The target was a DUF1642 domain-containing protein from Streptococcus suis: MKQNDFYEVNGCTEFIPVTINETYAGGVDVTVNSITHTFRMAVKQVYQFPKQHEPQKVVVPKFVAEWYERNKDDLNTAIYSTITKTYRKVNGENDDLLDVFEGWLVYEDNSILILVQMQFFGFEIEQEQLYTVEIPNNGGFLVLAYINHAMKLVDGNKHLPGKFTKESIEFAGFGWVFDCNGVKVVEVE

The starting design was a helical minibinder of 84 residues: MSEFFKKIAKLMEDGDYKGLKSEILKQVKELKEKYGLSKEEASELKKIMIKILPPEEKLKEIGYKPGEKMSDEEFEKAFEKLFS

Predicted complex (target, then binder):
């Protein structure tokens, strides 16, 4: 990783970005990167500052990150073929439905640029919002949990509440909890 | 469907690589402003974008090898051949 180093100019508060070529006991040989040209000079000292304006990594859904990891070694081919395939589907040349990634590709603004930024700047995976679900009653409460490989409402005094995405709760048929007074739906994490 | 996706996909389908280059330059300029990229960072992003969107077979026709750096001038000259 290249770092921009700086030197002080005649005791003023301005610092000029430089690249260090060589360090001597009496000074530093630097290349100065000005707006109009680049030149080489010797200076008495160089200050290294933490990079404070590094571009932020893009935050992407997990399924985008998974697609990227599968395809990063041949990203050119993967992007090209996926865009072409998706475009044909949207234009009715193919009756197949869009998968989740293809839907994101088509509807997310700057999706193609986001994929390139993932390669150039790296990325972070969007945290999925998790929820717990409790239903109070007169003798205790019920919680939503995985029991025997199924999502169920079970005795909260006997089971810990599960942590689920909104999407998984809706898929299991419990989506009504989000619109129901008397159900305690709590965001966790 | 986003207008950006429609434009890129149509340019790729038509093989309009000059149009692809023009649209990429526009978007890199917008990203440079948004993220405060240096001139050098914006130039590298541009080169990566231009290399990713054409199919690999077309890039090989102009002499591109994955991981090899070409000067902006060399790449642009070779890339223009795709329209000859």

The site on the target was mostly helical. One stretch ran from N76 to N91 and included Y80, I83, Y87 and R88. Another ran from L105 to F121, interrupted by a polar loop at E108 to N110, and the loop residues P55 and Q56 completed the surface.

Every structure and binding effect described here was computed by a predictive model, and none was measured. Each mutant was made from the best design so far, the incumbent, and compared with it.

## Mutant 1: A9M+I52K

Binder A9 lay in helix 1 and I52 in helix 3. Neither had assignable contacts, because the starting design could not be placed reliably on the target. The model predicted that A9M+I52K weakened the interface. The mutant's placement was also uncertain, so no contacts explained the result, and the starting design remained the incumbent.

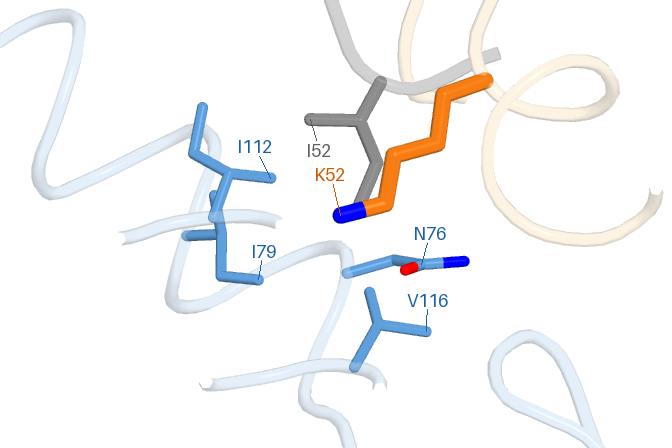
Binder edit I52K near target N76, I79, I112 and V116, with the old binder laid onto the new pose, the old side chain gray, the new one orange and target residues blue. Throughout, dashed lines are the polar contacts of just the one model drawn; the text follows the consensus of the predictions, so the two can differ.

## Mutant 2: F4L+Q27M

These edits replaced an aromatic ring in binder helix 1 with leucine and a polar amide in helix 2 with methionine. Neither old residue had known partners. Scoring suggested much better binding, and both edits were carried forward.

The binder now had a well-defined pose, with its L4 against target N110 and its M27 against target L113. Methionine plausibly suited that nonpolar leucine better than glutamine did, although either edit could have produced the gain.

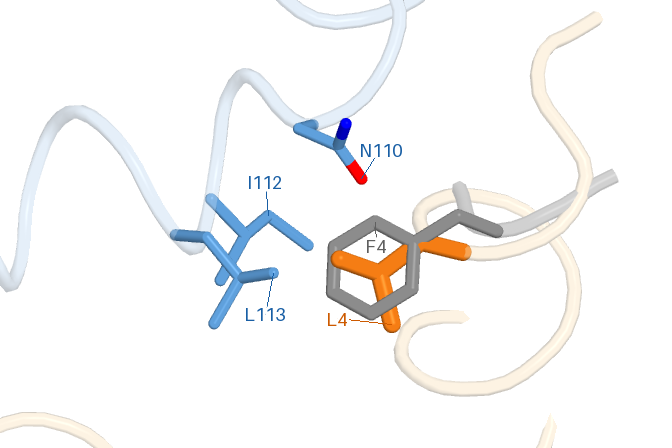
Binder edit F4L beside target N110, I112 and L113.

## Mutant 3: M1F+L45V

M1, at the binder's N terminus, rested on target Y87, V90 and V106, while L45 in helix 3 met target F120. With M1F+L45V made, the binder was expected to bind far worse. It no longer had a reliable pose. A rigid ring may have fitted poorly where flexible methionine had lain, or the shorter valine may have fallen short of F120.

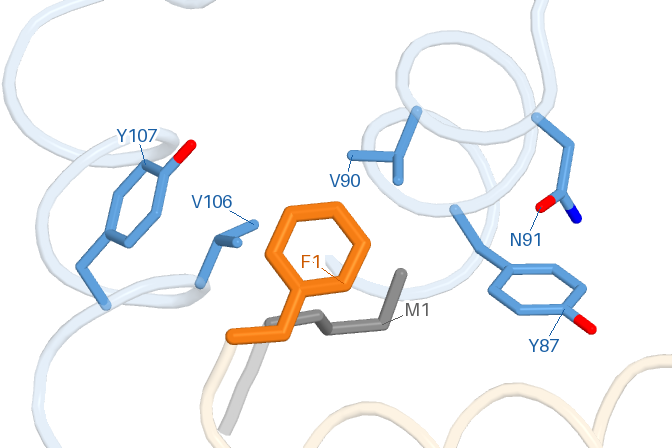
Binder edit M1F among target Y87, V90, N91, V106 and Y107.

## Mutant 4: F5V+E41Q

Binder F5 in helix 1 nestled among target I83, T86, Y87, L105 and V106, whereas E41 in helix 3 only grazed target F120. Against the incumbent, F5V+E41Q was predicted to be much the weaker binder. Its placement became uncertain. Valine probably could not fill the space left by the ring, though removing the charge at position 41 may also have mattered.

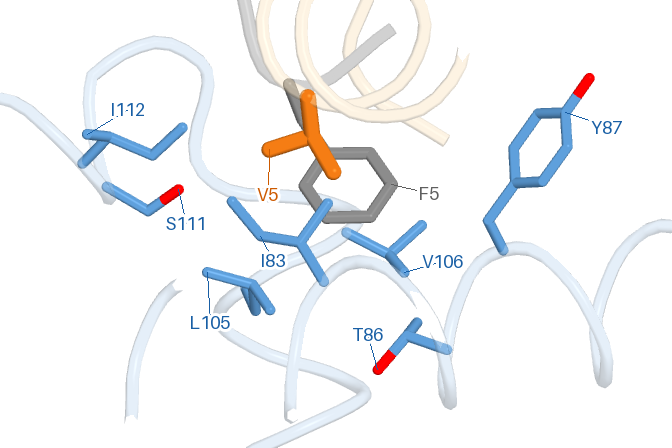
Binder edit F5V with target residues including I83, Y87, L105 and V106.

## Mutant 5: K34E+P54I

Binder K34 in helix 2 made no lasting contact with the target, and P54, in the loop after helix 3, brushed target N76. The computed effect of K34E+P54I on binding was a large improvement. This mutant became the incumbent, carrying F4L+Q27M+K34E+P54I.

Binder E34 still had no steady partner, and I54 only skimmed target Y80. Elsewhere, binder E13, E41 and K51 gained packing against target R88, F120 and N76, respectively. Binder I52 left target L75, and binder E56 lost a hydrogen bond to target T77. Replacing proline may have freed the backbone to settle differently, but the charge reversal at position 34 was not tested separately.

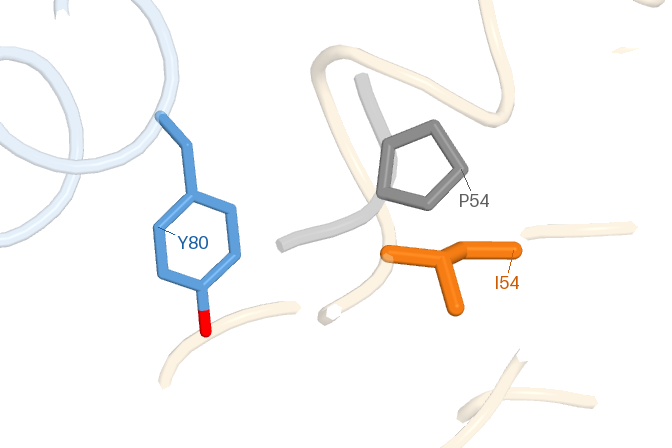
Binder edit P54I beside target Y80.

## Mutant 6: M1S+E44M

Binder M1 lay against target Y87, V90 and V106, and E44 in helix 3 against target F120. In the M1S+E44M mutant, the binder's modelled hold on the target was far weaker.

Binder M44 kept the F120 contact, but S1 merely grazed target D109. Binder S2 lost a hydrogen bond to the backbone of target V106, and binder L4 left target N110. These losses clustered near the N terminus, suggesting that serine was too small and polar to secure it.

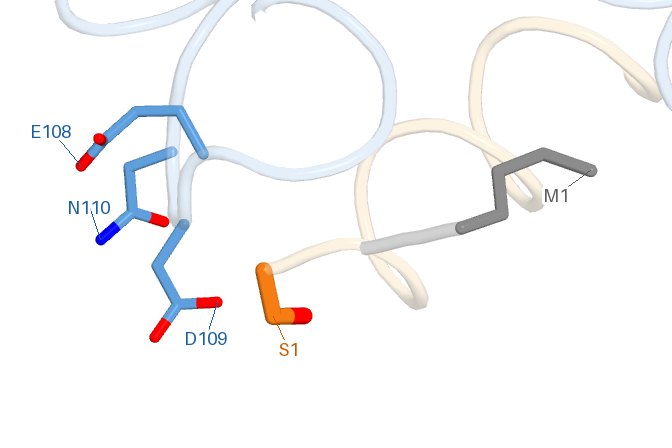
Binder edit M1S near target E108, D109 and N110, with the old binder laid onto the new pose.

## Mutant 7: F5D+L53V

Binder F5 occupied a pocket formed by target I83, T86, Y87, L105, V106 and I112. L53 in binder helix 3 lightly touched target Y80, I83 and I112. The model indicated that F5D+L53V greatly weakened the interface.

Binder D5 lay against target N110, S111 and I112, hydrogen bonding to S111 and to the backbones of S111 and I112, while V53 still brushed target Y80 and I112. The binder's N-terminal hydrogen bonds rearranged, and its M1 left target V90. The new polar bonds apparently did not repay the cost of vacating a largely hydrophobic pocket.

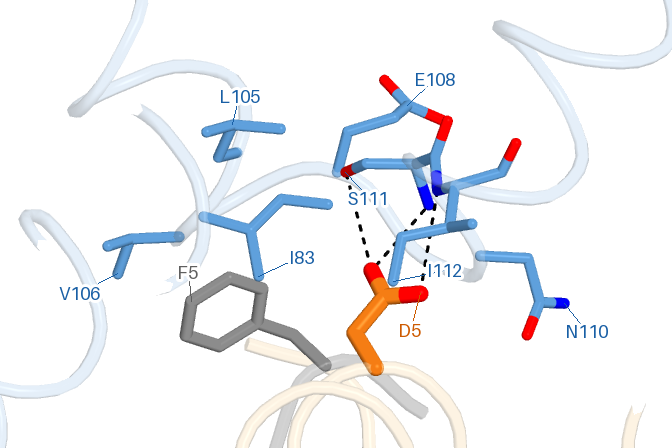
Binder edit F5D with target residues including I83, V106, N110, S111 and I112.

## Mutant 8: E44M+I48V

Both positions lay in binder helix 3, where E44 touched target F120 and I48 fitted against target V116, Q119 and F120. Scoring of E44M+I48V pointed to poorer predicted binding.

The pose shifted. Binder M44 met target F15, V48 kept only F120, and binder E41 left F120. Binder K51 and I52 traded packing on target N76 for backbone hydrogen bonds to it. Shortening isoleucine may have loosened the helix, or methionine may have drawn it toward a different nonpolar patch.

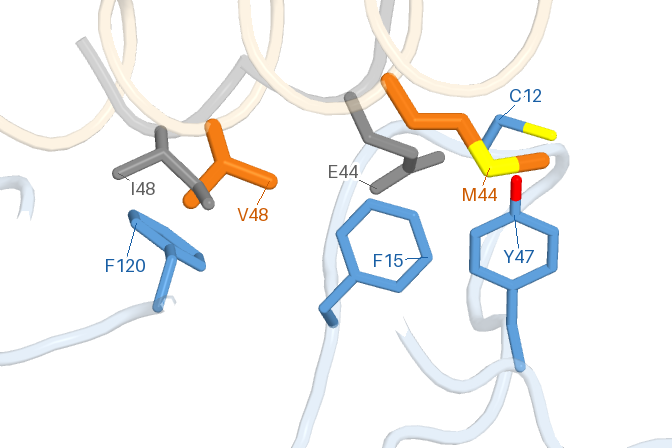
Binder edits E44M+I48V with target C12, F15, Y47 and F120, the old binder laid onto the new pose.

## Mutant 9: S2Y+F5I

Binder S2, in the N-terminal loop, hydrogen bonded to the backbone of target V106, and F5 filled the neighbouring pocket. If S2Y+F5I were made, the prediction ran, the binder would bind much worse. No dependable pose emerged. Isoleucine kept position 5 hydrophobic, so the ring's size and flatness may have mattered too, although a bulky tyrosine could equally have disrupted the backbone pairing.

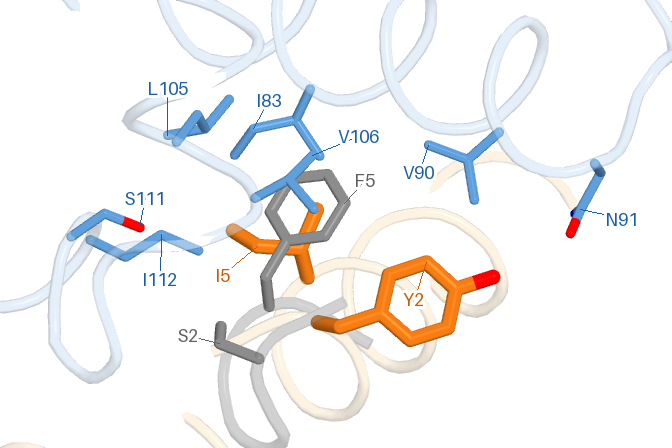
Binder edits S2Y+F5I with target residues including I83, V90, L105 and V106.

## Mutant 10: S2R+F5R

Here arginine replaced both the binder serine bonded to target V106 and the phenylalanine in the pocket beside it. Compared with the incumbent, S2R+F5R was modelled as by far the weaker binder, and it could not be placed with confidence. Burying a charge among nonpolar side chains is costly, which offered a likely reason, but the change at position 2 again could have contributed.

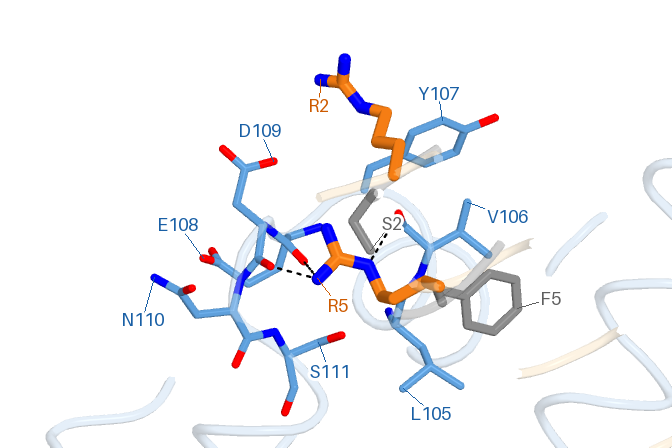
Binder edits S2R+F5R beside the target segment from L105 to S111.

## Mutant 11: K10R+K51Y

Binder K10 in helix 1 leaned on target Y87, and K51 in helix 3 on target N76. Judged against the incumbent, the predicted effect of K10R+K51Y was a reduction in binding.

Binder R10 only grazed Y87. Y51 stayed against N76 and hydrogen bonded to it through its own backbone, as did binder I54. Binder I52 moved from target N76 to L75 and V116, and binder E41 lost target F120. Poorer packing on the two target aromatics may have outweighed the added bonds.

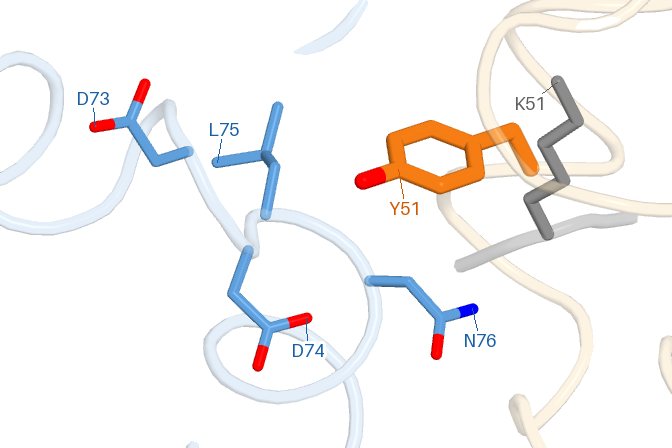
Binder edit K51Y near target D73, D74, L75 and N76.

## Mutant 12: A9V+E13D

Binder A9 and E13, a turn apart in helix 1, both touched target Y87, and E13 also lay against target R88 in a salt bridge. In the A9V+E13D mutant, the computed grip on the target was much weaker.

Both new residues still met Y87, but D13 lost R88, probably because aspartate is one carbon shorter. Binder M1 and F5 also lost Y87, and S2 lost a hydrogen bond to target V106. The branched valine may have crowded the tyrosine away from its other partners.

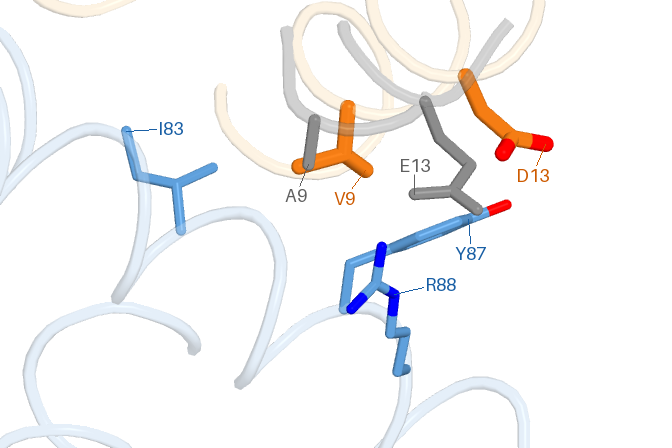
Binder edits A9V+E13D beside target I83, Y87 and R88.

## Mutant 13: A9Q+E41I

Binder A9 faced target Y87 from helix 1, and E41 met target F120 from helix 3. According to the model, A9Q+E41I weakened the interface severely. With no trustworthy pose, contacts could not explain why. Glutamine may have been too large beside Y87, or branched isoleucine a poor substitute for the longer, charged glutamate.

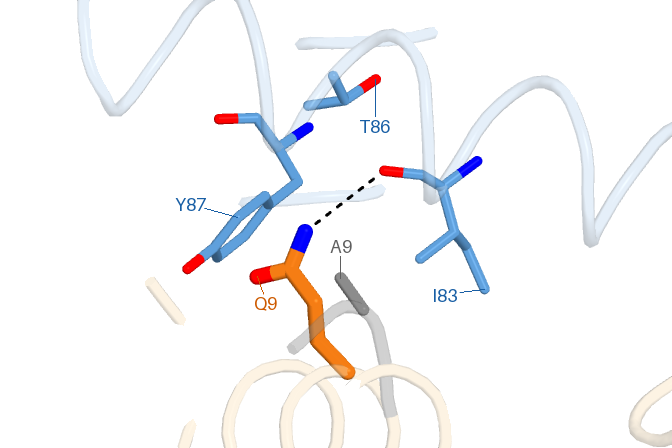
Binder edit A9Q near target I83, T86 and Y87.

## Mutant 14: A9L+Y35A

Binder A9 touched target Y87, while Y35 in helix 2 lay against target P55 and F121 and hydrogen bonded to target Q117. Scoring A9L+Y35A gave a prediction of far poorer binding, and the pose became uncertain. Alanine could supply neither tyrosine's ring nor its hydroxyl, a plausible cost on top of any crowding from leucine at position 9.

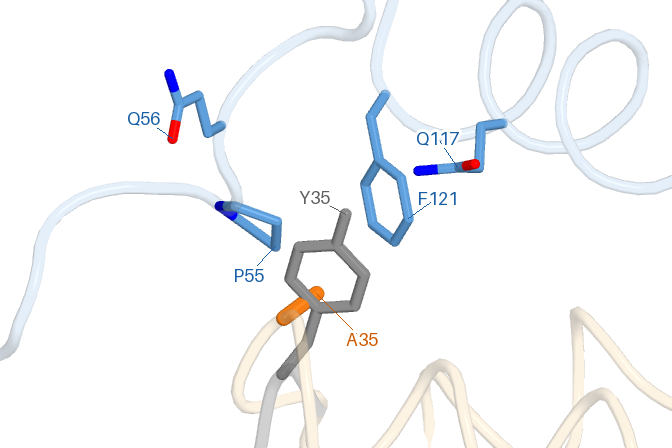
Binder edit Y35A with target P55, Q56, Q117 and F121.

## Mutant 15: A9F+L37V

Binder A9 rested on target Y87, and L37, in the loop after helix 2, on target F121. With A9F+L37V in place, the binder was expected to bind much worse.

Binder V37 kept F121, and F9 reached target T86 as well as Y87. However, binder M1, L4 and F5 lost target Y87, N110 and T86, respectively. The large ring seemed to gain its contact at its neighbours' expense.

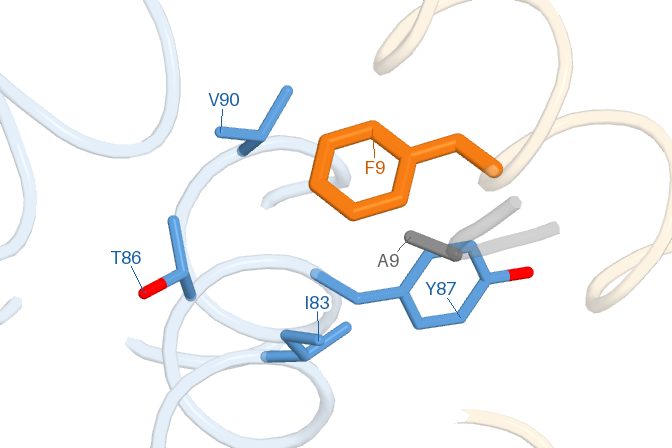
Binder edit A9F among target I83, T86, Y87 and V90.

## The final design

The best design overall was mutant 5, carrying F4L+Q27M+K34E+P54I. It had a confidently modelled interface and was predicted to bind far better than the start.

Its sequence was: MSELFKKIAKLMEDGDYKGLKSEILKMVKELKEEYGLSKEEASELKKIMIKILIPEEKLKEIGYKPGEKMSDEEFEKAFEKLFS

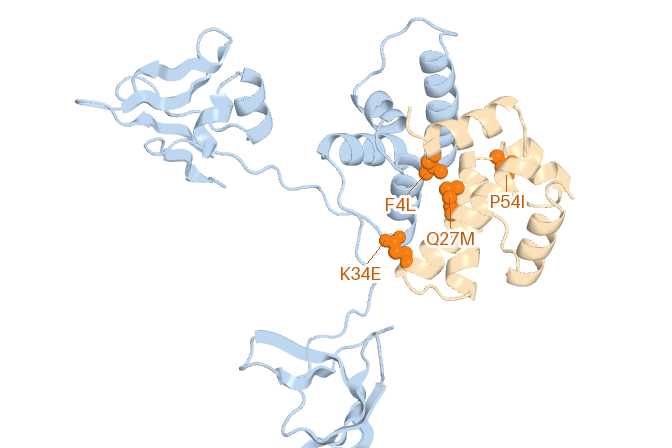
The whole final complex, with the target pale blue, the binder pale orange and side chains that differ from the start as orange spheres.

## What this target wanted

The predictions favored a mostly hydrophobic interface in two regions. Because edits always came in pairs, each position's role remained an inference.

In the first region, the preferred binder had a flexible M1 against target Y87, V90 and V106, a small S2 bonded to the V106 backbone, and an aromatic F5 in the adjacent pocket. A compact A9 sat on target Y87, and E13 was long enough to pair with target R88. Every mutant that replaced F5 or enlarged A9 fared worse.

In the second, nonpolar binder M27 and L31 covered target L113, while Y35 and L37 met target F121, with Y35 also bonding to Q117 on the target. Binder E41, E44, L45 and I48 gathered around target F120, with the full-length isoleucine also reaching target V116 and Q119.

The predictions favored keeping binder L4 with M27, and E34 with I54. They argued against charge at position 5, bulk at positions 2 and 9, and shorter side chains at 1, 13, 35, 45 and 48. Extra hydrogen bonds brought no predicted gain in the mutants that gave up packing in these regions.